Point edits in an antibody Fv against a BolA family regulator

The target was a BolA family transcriptional regulator from Pseudomonadota, with this sequence: MNNDKLISEVKELLSKRFNTTRIEIIDDSENHVGHSGNSGGAHLNLEIVSVDFEGLSRVERHKFIYKCLDGFIPVKIHALKVLALSPSEL

The starting Fv, with its heavy chain (HC) and light chain (LC) each numbered sequentially: VH: EVKLEESGGGLVQPGGSMKLSCATSGFDFDFFWIDWVRQSPEKGLEWVAEILNKDGNYATYYAESVKGRFTISRDDSKRRVYLQMNTLRAEDTGIYYCTGGQSKVRIFQYWGQGTLVTVSA VL: DVVMTQTPLSLPVSLGNQASISCRSSQSLLDSKGKSELHWYLQKPGQSPKLLIYKASIRYSGVPDRFSGSGSGTDFTLKISRVEAEDLGVYFCSQGLQRPVTFGSGTKLEIK

Backbone model:
């Protein structure tokens, strides 16, 4: 249940930092319950579309997003999968 | 909110020097290339210079008309970009804009208000 | 350098009517992914330019859908379906394919 608030906070932060047309976050935490070293942190799949990603490589986009979320990783967000797209790629 | 604010323009005699500054806020400066674009009645919009970010090794590029006379630089800790203009000529007169955005595709997303440079005796 | 040619240089239009602005490049603007690196800016009186359309046809955030861009390669068109007073100003095309970035001379949209 705590992940709904976390997801809202992450969406708010990303929307503030990026000029986005779409942000979708799927909570994948149930598929990772029982892993060795389970910390209780969230496992999230992020899809984000932003004009700020035009001309950036996927590595550069990941750096940009991870820098934006550095207050959440690795404790609150244990694992993050990112699909970062520009509008021209749709 | 993204903000770019140019300063340092004014009146200068031919052969003089001037340093423009661009203060930035509201975006991740470390990932953006920054450009200067100028505007005059005679030439319209004219790209002047570009400085890449750290991943681009802070490489600089200049329009042929200003090469050797102008120097672009950036200070990432202050989130500022500068344009040192030497050996100014009448044709350098115009409004100078600091631009930021996805410079790899050369889209100028964010523009400052501009600062006027007048080169006249 | 890539030369950008805009027509017309001045475009008087009645409010509510359609406006159409042409931009031609001296060479193809297609990138390796088949997208044209042609961008449109609007400069309203007393303001700096603002990005309007990029990659020929993609509206920038907050741009009304009465603005549309079309074309590919060397020939491009910006259309405004129903001109409003806030659309007045100078429209510039630019190419972003290669340095130096070059701009068209501008099209001044005015109410007749």
């Amino acid at each position: 249940m705590n992940n709904d608030k976390l997801i809202s906070e992450v969406k708010e932060l990303l929307s503030k930092r990026f000029n986005t047309t779409r942000i979708e976050i799927i909570d994948d935490s149930e598929n990772h319950v029982g892993h060795s070293g389970n910390s209780g942190g969230a496992h999230l799949n992020l899809e984000i579309v932003s004009v700020d990603f035009e001309g950036l490589s996927r590595v550069e986009r990941h750096k940009f997003i991870y820098k934006c979320l550095d207050g959440f990783i690795p404790v609150k967000i244990h694992a993050l999968k990112v699909l970062a797209l520009s509008p021209s790629e749709l | 909110e993204v903000k770019l604010e140019e300063s340092g323009g004014g009146l200068v005699q031919p052969g003089g020097s001037m340093k423009l500054s661009c203060a930035t806020s509201g975006f991740d400066f470390d990932f953006f290339w920054i450009d200067w674009v100028r505007q005059s009645p005679e030439k319209g919009l004219e790209w002047v210079a570009e400085i890449l970010n750290k991943d681009g090794n802070y490489a600089t590029y200049y329009a042929e008309s200003v090469k050797g006379r102008f120097t672009i630089s950036r200070d990432d800790s202050k989130r500022r970009v500068y344009l040192q203009m030497n050996t100014l000529r009448a044709e350098d007169t115009g409004i100078y804009y600091c631009t930021g955005g996805q410079s790899k595709v050369r889209i100028f997303q964010y523009w400052g208000q501009g600062t006027l440079v007048t080169v006249s005796a | 350098d890539v030369v950008m040619t805009q027509t017309p240089l001045s475009l008087p239009v009645s409010l509510g009517n359609q406006a159409s602005i042409s931009c031609r490049s001296s060479q193809s603007l297609l990138d390796s992914k088949g997208k044209s690196e042609l961008h449109w800016y609007l400069q309203k009186p007393g303001q700096s330019p603002k990005l309007l359309i990029y990659k020929a046809s993609i509206r920038y955030s907050g741009v009304p859908d009465r603005f549309s861009g079309s074309g590919s390669g060397t020939d491009f068109t910006l259309k405004i379906s129903r001109v409003e007073a806030e659309d007045l100003g100078v429209y510039f095309c630019s190419q972003g394919l290669q340095r130096p970035v070059t701009f068209g001379s501008g099209t001044k949209l005015e109410i007749k």

Nothing was measured in the lab, so every structure and outcome here is a computed prediction.

The HC F27->Y mutant showed essentially unchanged predicted binding. In CDR-H1, HC F27 had made no steady contact, whereas the tyrosine packed against target R17. That added contact seemed to be worth little, and the starting design remained the template.

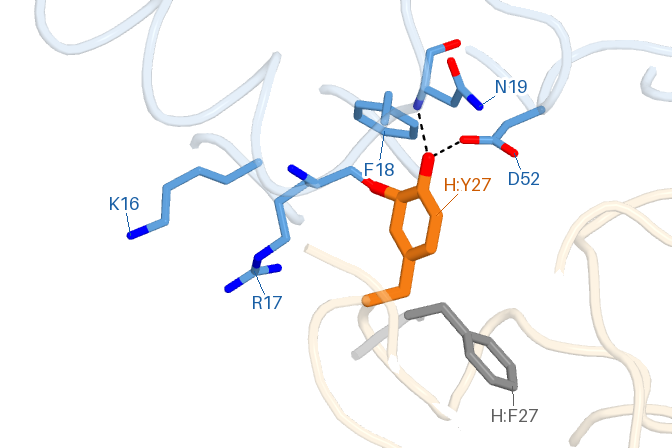
HC F27->Y near target R17, F18 and N19, with the old side chain in gray, the new one in orange and target residues in blue. Only one of the repeated predictions is pictured each time, with dashes for its possible hydrogen bonds; the text counts only contacts that most of the models share.

Modelling HC F31->Y with HC Y110->D gave a large loss in affinity. HC F31 in CDR-H1 had packed against target K63, F64 and K67, while HC Y110 in CDR-H3 only grazed target N19 and D52. The mutant could not be placed reliably on the target. A hydroxyl pushed into a nonpolar contact, or a new carboxylate near target D52, could have been responsible. Neither edit was kept.

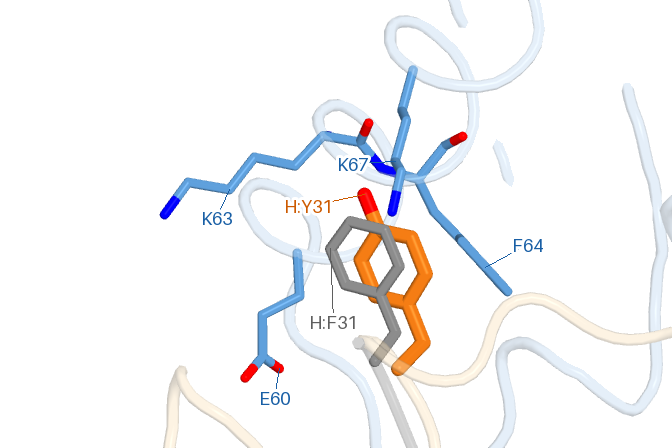
HC F31->Y laid onto the earlier pose, beside target K63, F64 and K67.

After HC Q102->I, predicted binding improved. The CDR-H3 glutamine had packed only on target D52, and isoleucine kept that contact while reaching target F18 and F64. A branched hydrocarbon probably suited those aromatic rings better than an amide did. HC F27 also settled on target R17, and HC K104 gained a backbone hydrogen bond to target E54 and packing on L56. Salt bridges from HC D30 to target K67 and from LC K55 to target E54 were lost. This mutant became the template.

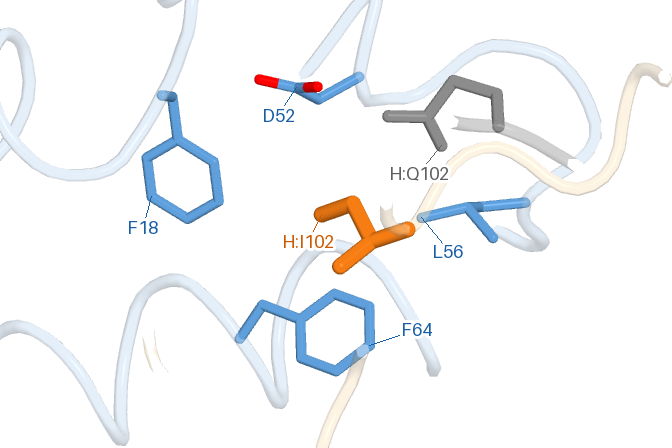
HC Q102->I among target F18, D52, L56 and F64, with the old binder laid onto the new pose.

With HC S103->K and HC V105->E, computed binding was far worse than the template's. In CDR-H3, HC S103 had packed on target D52 and hydrogen-bonded to the backbone of target E54, and HC V105 had packed on E54. No dependable pose emerged for the mutant. Lysine may have been too long for the serine's place, or glutamate may have been repelled by target E54. Both edits were dropped.

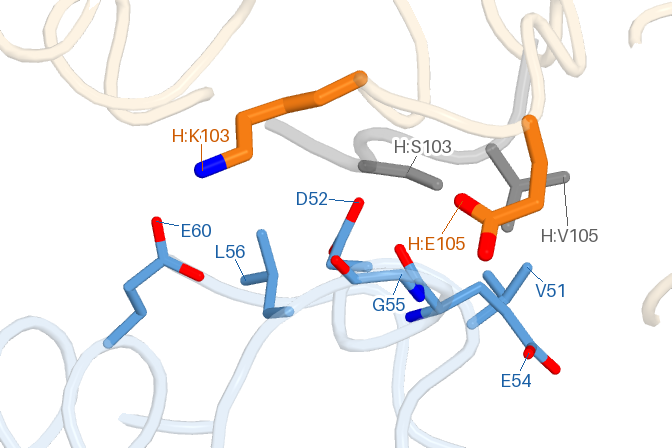
HC S103->K and HC V105->E laid onto the earlier pose, near target D52, E54 and G55.

LC I58->H was predicted to be strongly unfavorable. The CDR-L2 isoleucine had rested on target P87 and S88, and with histidine the model found no convincing arrangement of the complex. A flat, polar ring was presumably a poor substitute for an aliphatic side chain against proline. The isoleucine stayed.

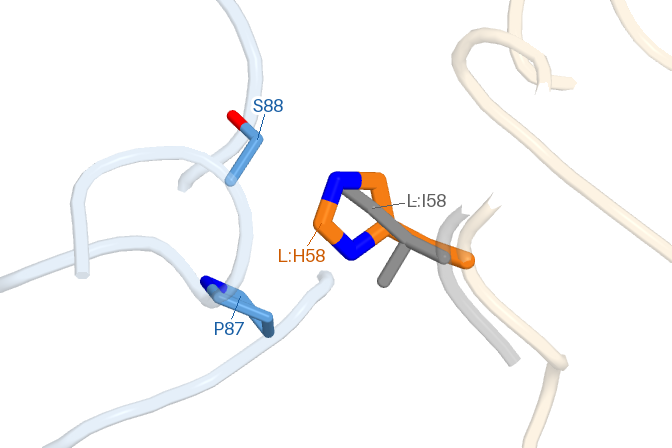
LC I58->H beside target P87 and S88.

Relative to the template, HC F27->Y with HC D28->W strengthened the modelled association. HC D28 had formed a salt bridge with target K67. Tryptophan instead spread over target R17, F18, F64, K67 and C68 and hydrogen-bonded to the R17 backbone. HC Y27 kept the phenylalanine's contact with target R17 but not with F18. The LC K55 salt bridge returned, while HC Q109 and HC Y110 lost hydrogen bonds to target D52. Since the tyrosine alone had been neutral on the starting design, the likelier source of the gain was the indole, whose broad face could cover aromatic rings and the aliphatic stems of basic residues. Both edits entered the template.

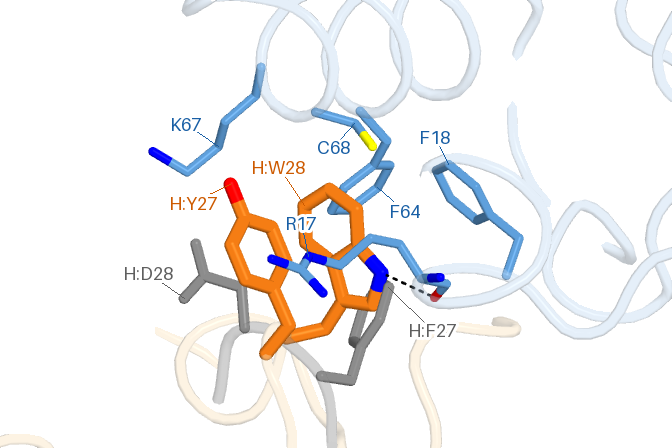
HC D28->W and HC F27->Y against target R17, F18, F64, K67 and C68.

The mutant carrying HC G56->S and HC K104->R showed about the same predicted binding. HC position 56 in CDR-H2 had no steady contact as either residue. Arginine preserved the lysine's backbone hydrogen bond to target E54 and its packing on G55 and L56, but lacked the salt bridge to target E60, which suggested that this bridge was dispensable. The template did not change.

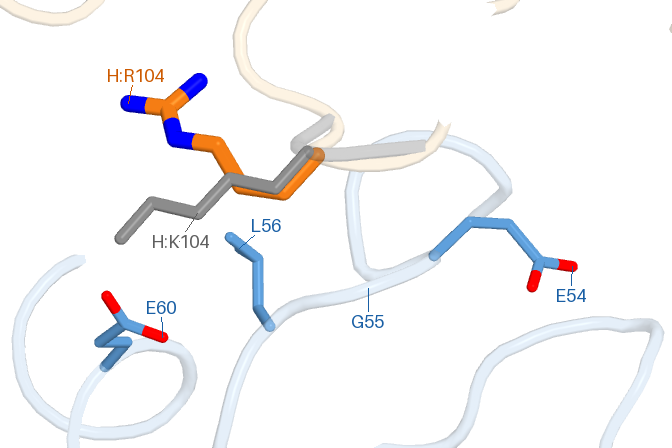
HC K104->R alongside target E54, G55, L56 and E60.

Pairing HC I102->H with LC Y60->V brought a large loss in computed affinity. Histidine touched target L56 and F64 but gave up the isoleucine's contacts with F18 and D52. In CDR-L2, LC Y60 had hydrogen-bonded to target N19 and packed on V51, whereas the short valine only brushed N19. HC K104 also lost its backbone hydrogen bond, a loss among several that a restored HC D30 salt bridge did not appear to offset. Either edit could have done the damage, and both were discarded.

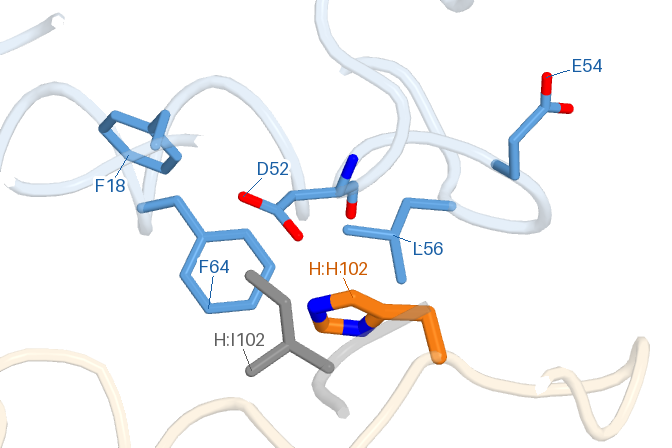
HC I102->H among target F18, D52, L56 and F64.

Predicted binding fell sharply after LC I58->Y and LC Y60->F. LC Y58 still packed on target P87 and S88. LC F60 packed on target N19 and V51 but had no hydroxyl to bond with N19, and LC Y54 lost its hydrogen bond to target E54. New contacts appeared from HC Y27, HC I107 and LC K35. The missing hydrogen bonds, or a poorly fitting ring at LC position 58, may have outweighed these, though the contacts did not fully explain so large a drop. The template was retained.

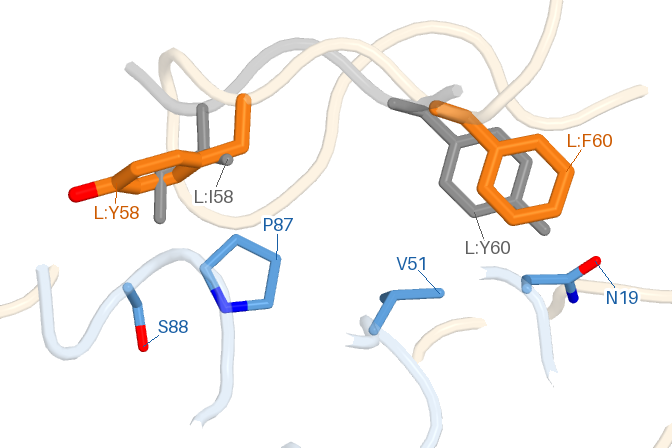
LC I58->Y and LC Y60->F near target N19, V51, P87 and S88.

With HC K104->R alone, modelled binding was on par with the template's. Again the salt bridge to target E60 disappeared while the backbone hydrogen bond and the packing on target G55 and L56 survived. HC Y27 gained a hydrogen bond to target R17, and HC S103 lost its own to target E54. Either long basic side chain seemed adequate here, and lysine was left in place.

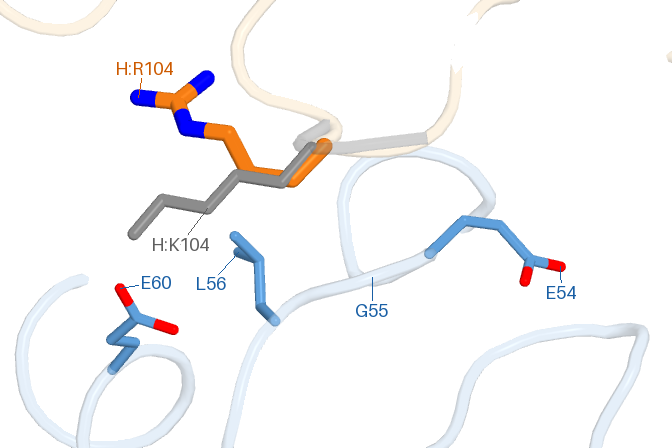
HC K104->R next to target E54, G55, L56 and E60.

HC G56->S with HC Y110->N was predicted to be favorable. HC position 56 again stayed clear of the target. HC Y110 had made only glancing contact with target N19 and D52, and asparagine made no steady contact at all, so the contacts did not explain the gain. The serine had shown no benefit alongside HC K104->R, which hinted at the asparagine, but neither was tested alone. The pair was carried forward in the new template.

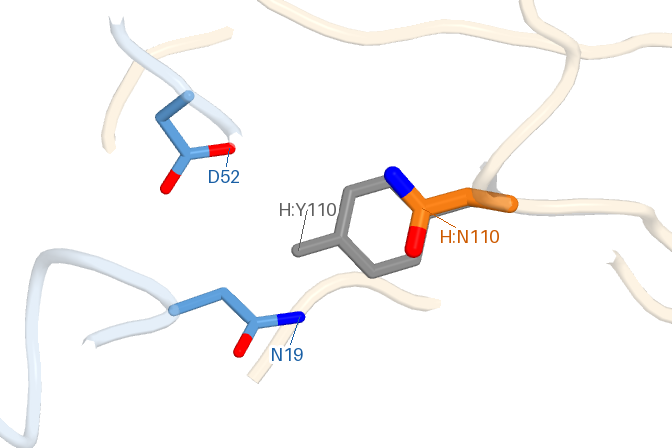
HC Y110->N near target N19 and D52.

Compared with that template, HC D55->W with HC K104->R weakened the predicted association. HC D55 in CDR-H2 had formed a salt bridge with target K63, and tryptophan found no steady contact to replace it. Arginine again lacked the bridge to target E60. As it had been neutral on the previous template, losing the aspartate was the more plausible cause. Neither edit was adopted.

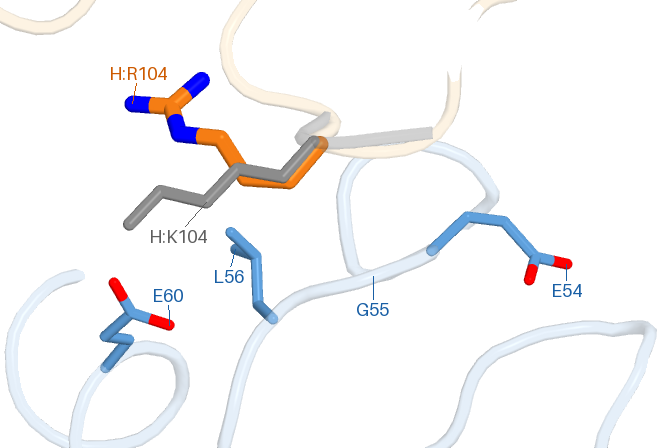
HC K104->R with target E54, G55, L56 and E60.

The HC Y27->F and HC W28->D mutant showed much poorer predicted binding. These edits restored the starting CDR-H1. Phenylalanine packed on target R17 and F18, aspartate formed a salt bridge with R17, and HC Q109 regained its hydrogen bond to target D52. Gone were the tryptophan's backbone hydrogen bond and its wide coverage of the patch around target F18, F64 and C68. This supported the inference that the patch rewarded broad packing over charge pairing, and the template stood.

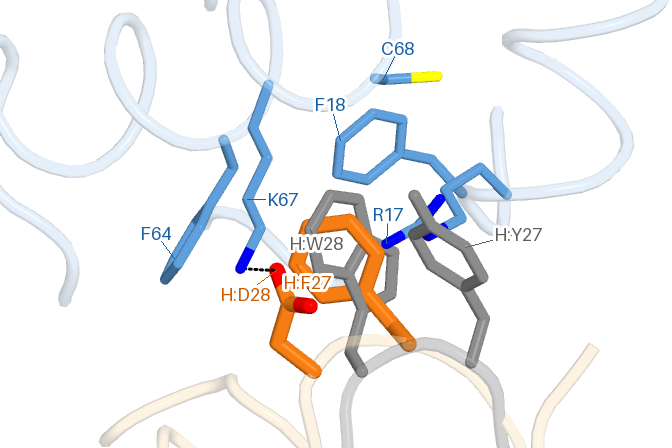
HC W28->D and HC Y27->F beside target R17, F18, F64, K67 and C68.

For HC V105->N, the model gave a loss in affinity. Asparagine packed on target E54 as valine had. The neighboring HC S103, however, lost its hydrogen bond to the E54 backbone, and both it and HC I107 now packed on that residue. Valine's branched, nonpolar shape may have held CDR-H3 in a better conformation, and it was kept.

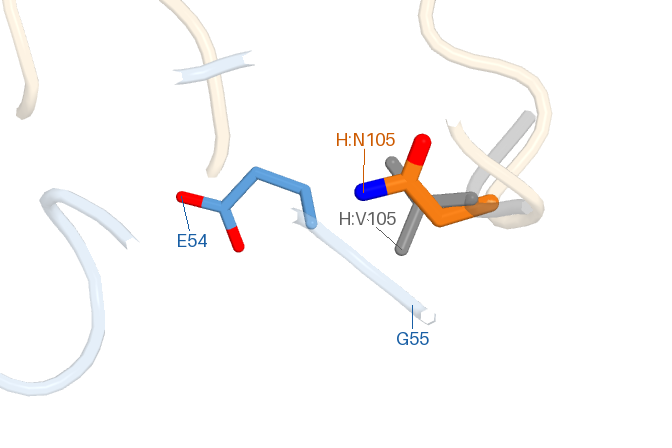
HC V105->N beside target E54 and G55.

Computed binding was reduced after LC Y54->F and LC Y60->W. At framework position LC 54, phenylalanine kept the packing on target V51 and E54 and added P87, but could not hydrogen-bond to E54. LC W60 stayed on target V51 without the tyrosine's bond to N19. HC Q109 also came off target V51. Aromatic packing apparently could not stand in for the lost hydroxyls, although their separate contributions were unresolved. Both tyrosines remained.

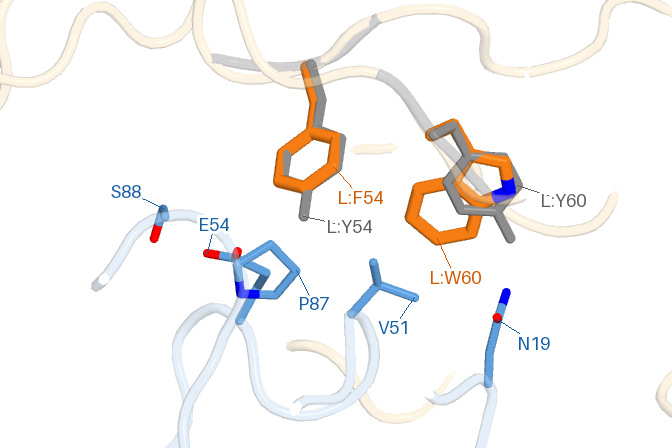
LC Y54->F and LC Y60->W near target N19, V51, E54 and P87.

With HC I102->W, predicted binding was far below the template's. Tryptophan kept contact with target D52 and F64 but, like histidine earlier, reached L56 instead of F18. HC S103 and HC K104 both lost their hydrogen bonds to the target E54 backbone. The large ring probably displaced the loop from a spot that isoleucine fitted, so the edit was rejected.

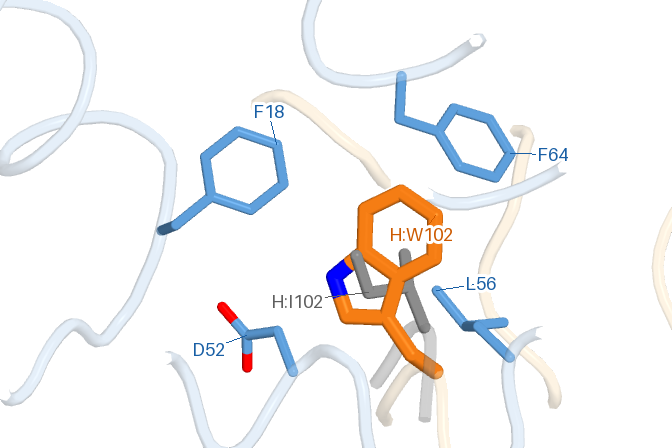
HC I102->W among target F18, D52, L56 and F64.

HC Y27->I with HC F31->R was strongly unfavorable in the model. Isoleucine still packed on target R17. Arginine kept the phenylalanine's contact with target F64 but lost K67, and HC W28 no longer packed on target R17. New hydrogen bonds from HC E1 and HC Q109 did not compensate. A positive charge near target K63 and K67 was a plausible cause, though it was not isolated. Neither edit was retained.

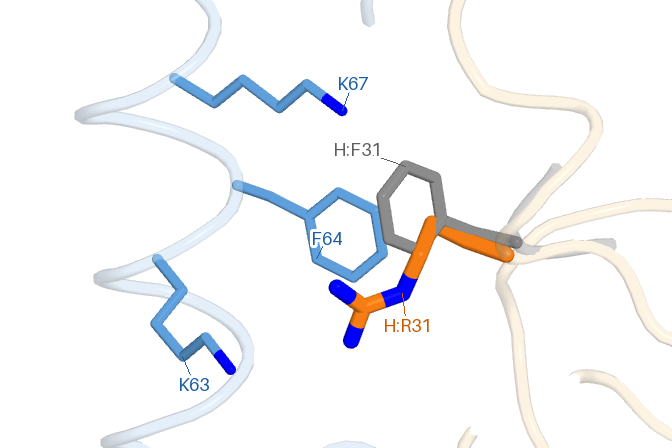
HC F31->R beside target K63, F64 and K67.

The best design overall carried HC F27->Y, D28->W, G56->S, Q102->I and Y110->N, with the LC unchanged. It had a confidently modelled interface and was predicted to bind far better than the starting Fv.

Its sequence was: VH: EVKLEESGGGLVQPGGSMKLSCATSGYWFDFFWIDWVRQSPEKGLEWVAEILNKDSNYATYYAESVKGRFTISRDDSKRRVYLQMNTLRAEDTGIYYCTGGISKVRIFQNWGQGTLVTVSA VL: DVVMTQTPLSLPVSLGNQASISCRSSQSLLDSKGKSELHWYLQKPGQSPKLLIYKASIRYSGVPDRFSGSGSGTDFTLKISRVEAEDLGVYFCSQGLQRPVTFGSGTKLEIK

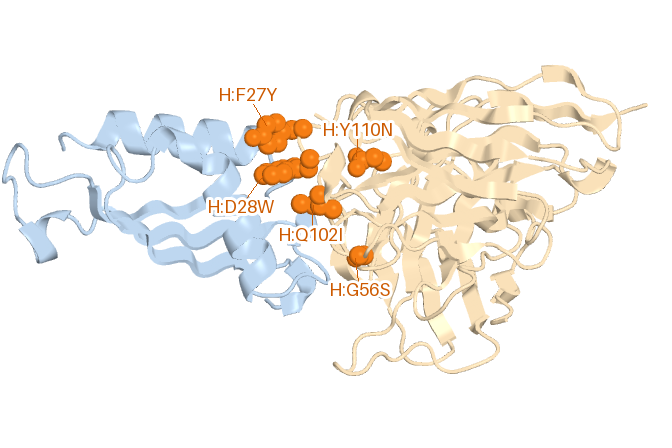
The final complex, with the target in pale blue, the binder in pale orange and the side chains that differ from the start as orange spheres.

The predictions favored nonpolar coverage of the target patch around F18 and F64: a broad indole at HC 28, a compact branched aliphatic at HC 102 and phenylalanine at HC 31. Along target D52 to L56, they favored a small serine at HC 103, lysine or arginine at HC 104 and valine at HC 105, with the hydrogen bonds to the target E54 backbone intact. An acid at HC 55 appeared to suit target K63. On the LC, the preferred residues were tyrosines at 54 and 60, bonding to target E54 and N19, and isoleucine at 58 against target P87. HC 27 accepted phenylalanine or tyrosine, and HC S56 with HC N110 helped for reasons the contacts left open.

The predictions argued against rings at HC 102 or LC 58, aspartate at HC 28, polar replacements at HC 31 or HC 105, and removal of the LC tyrosine hydroxyls. Several of these cautions came from paired edits, and so were less certain for any one position.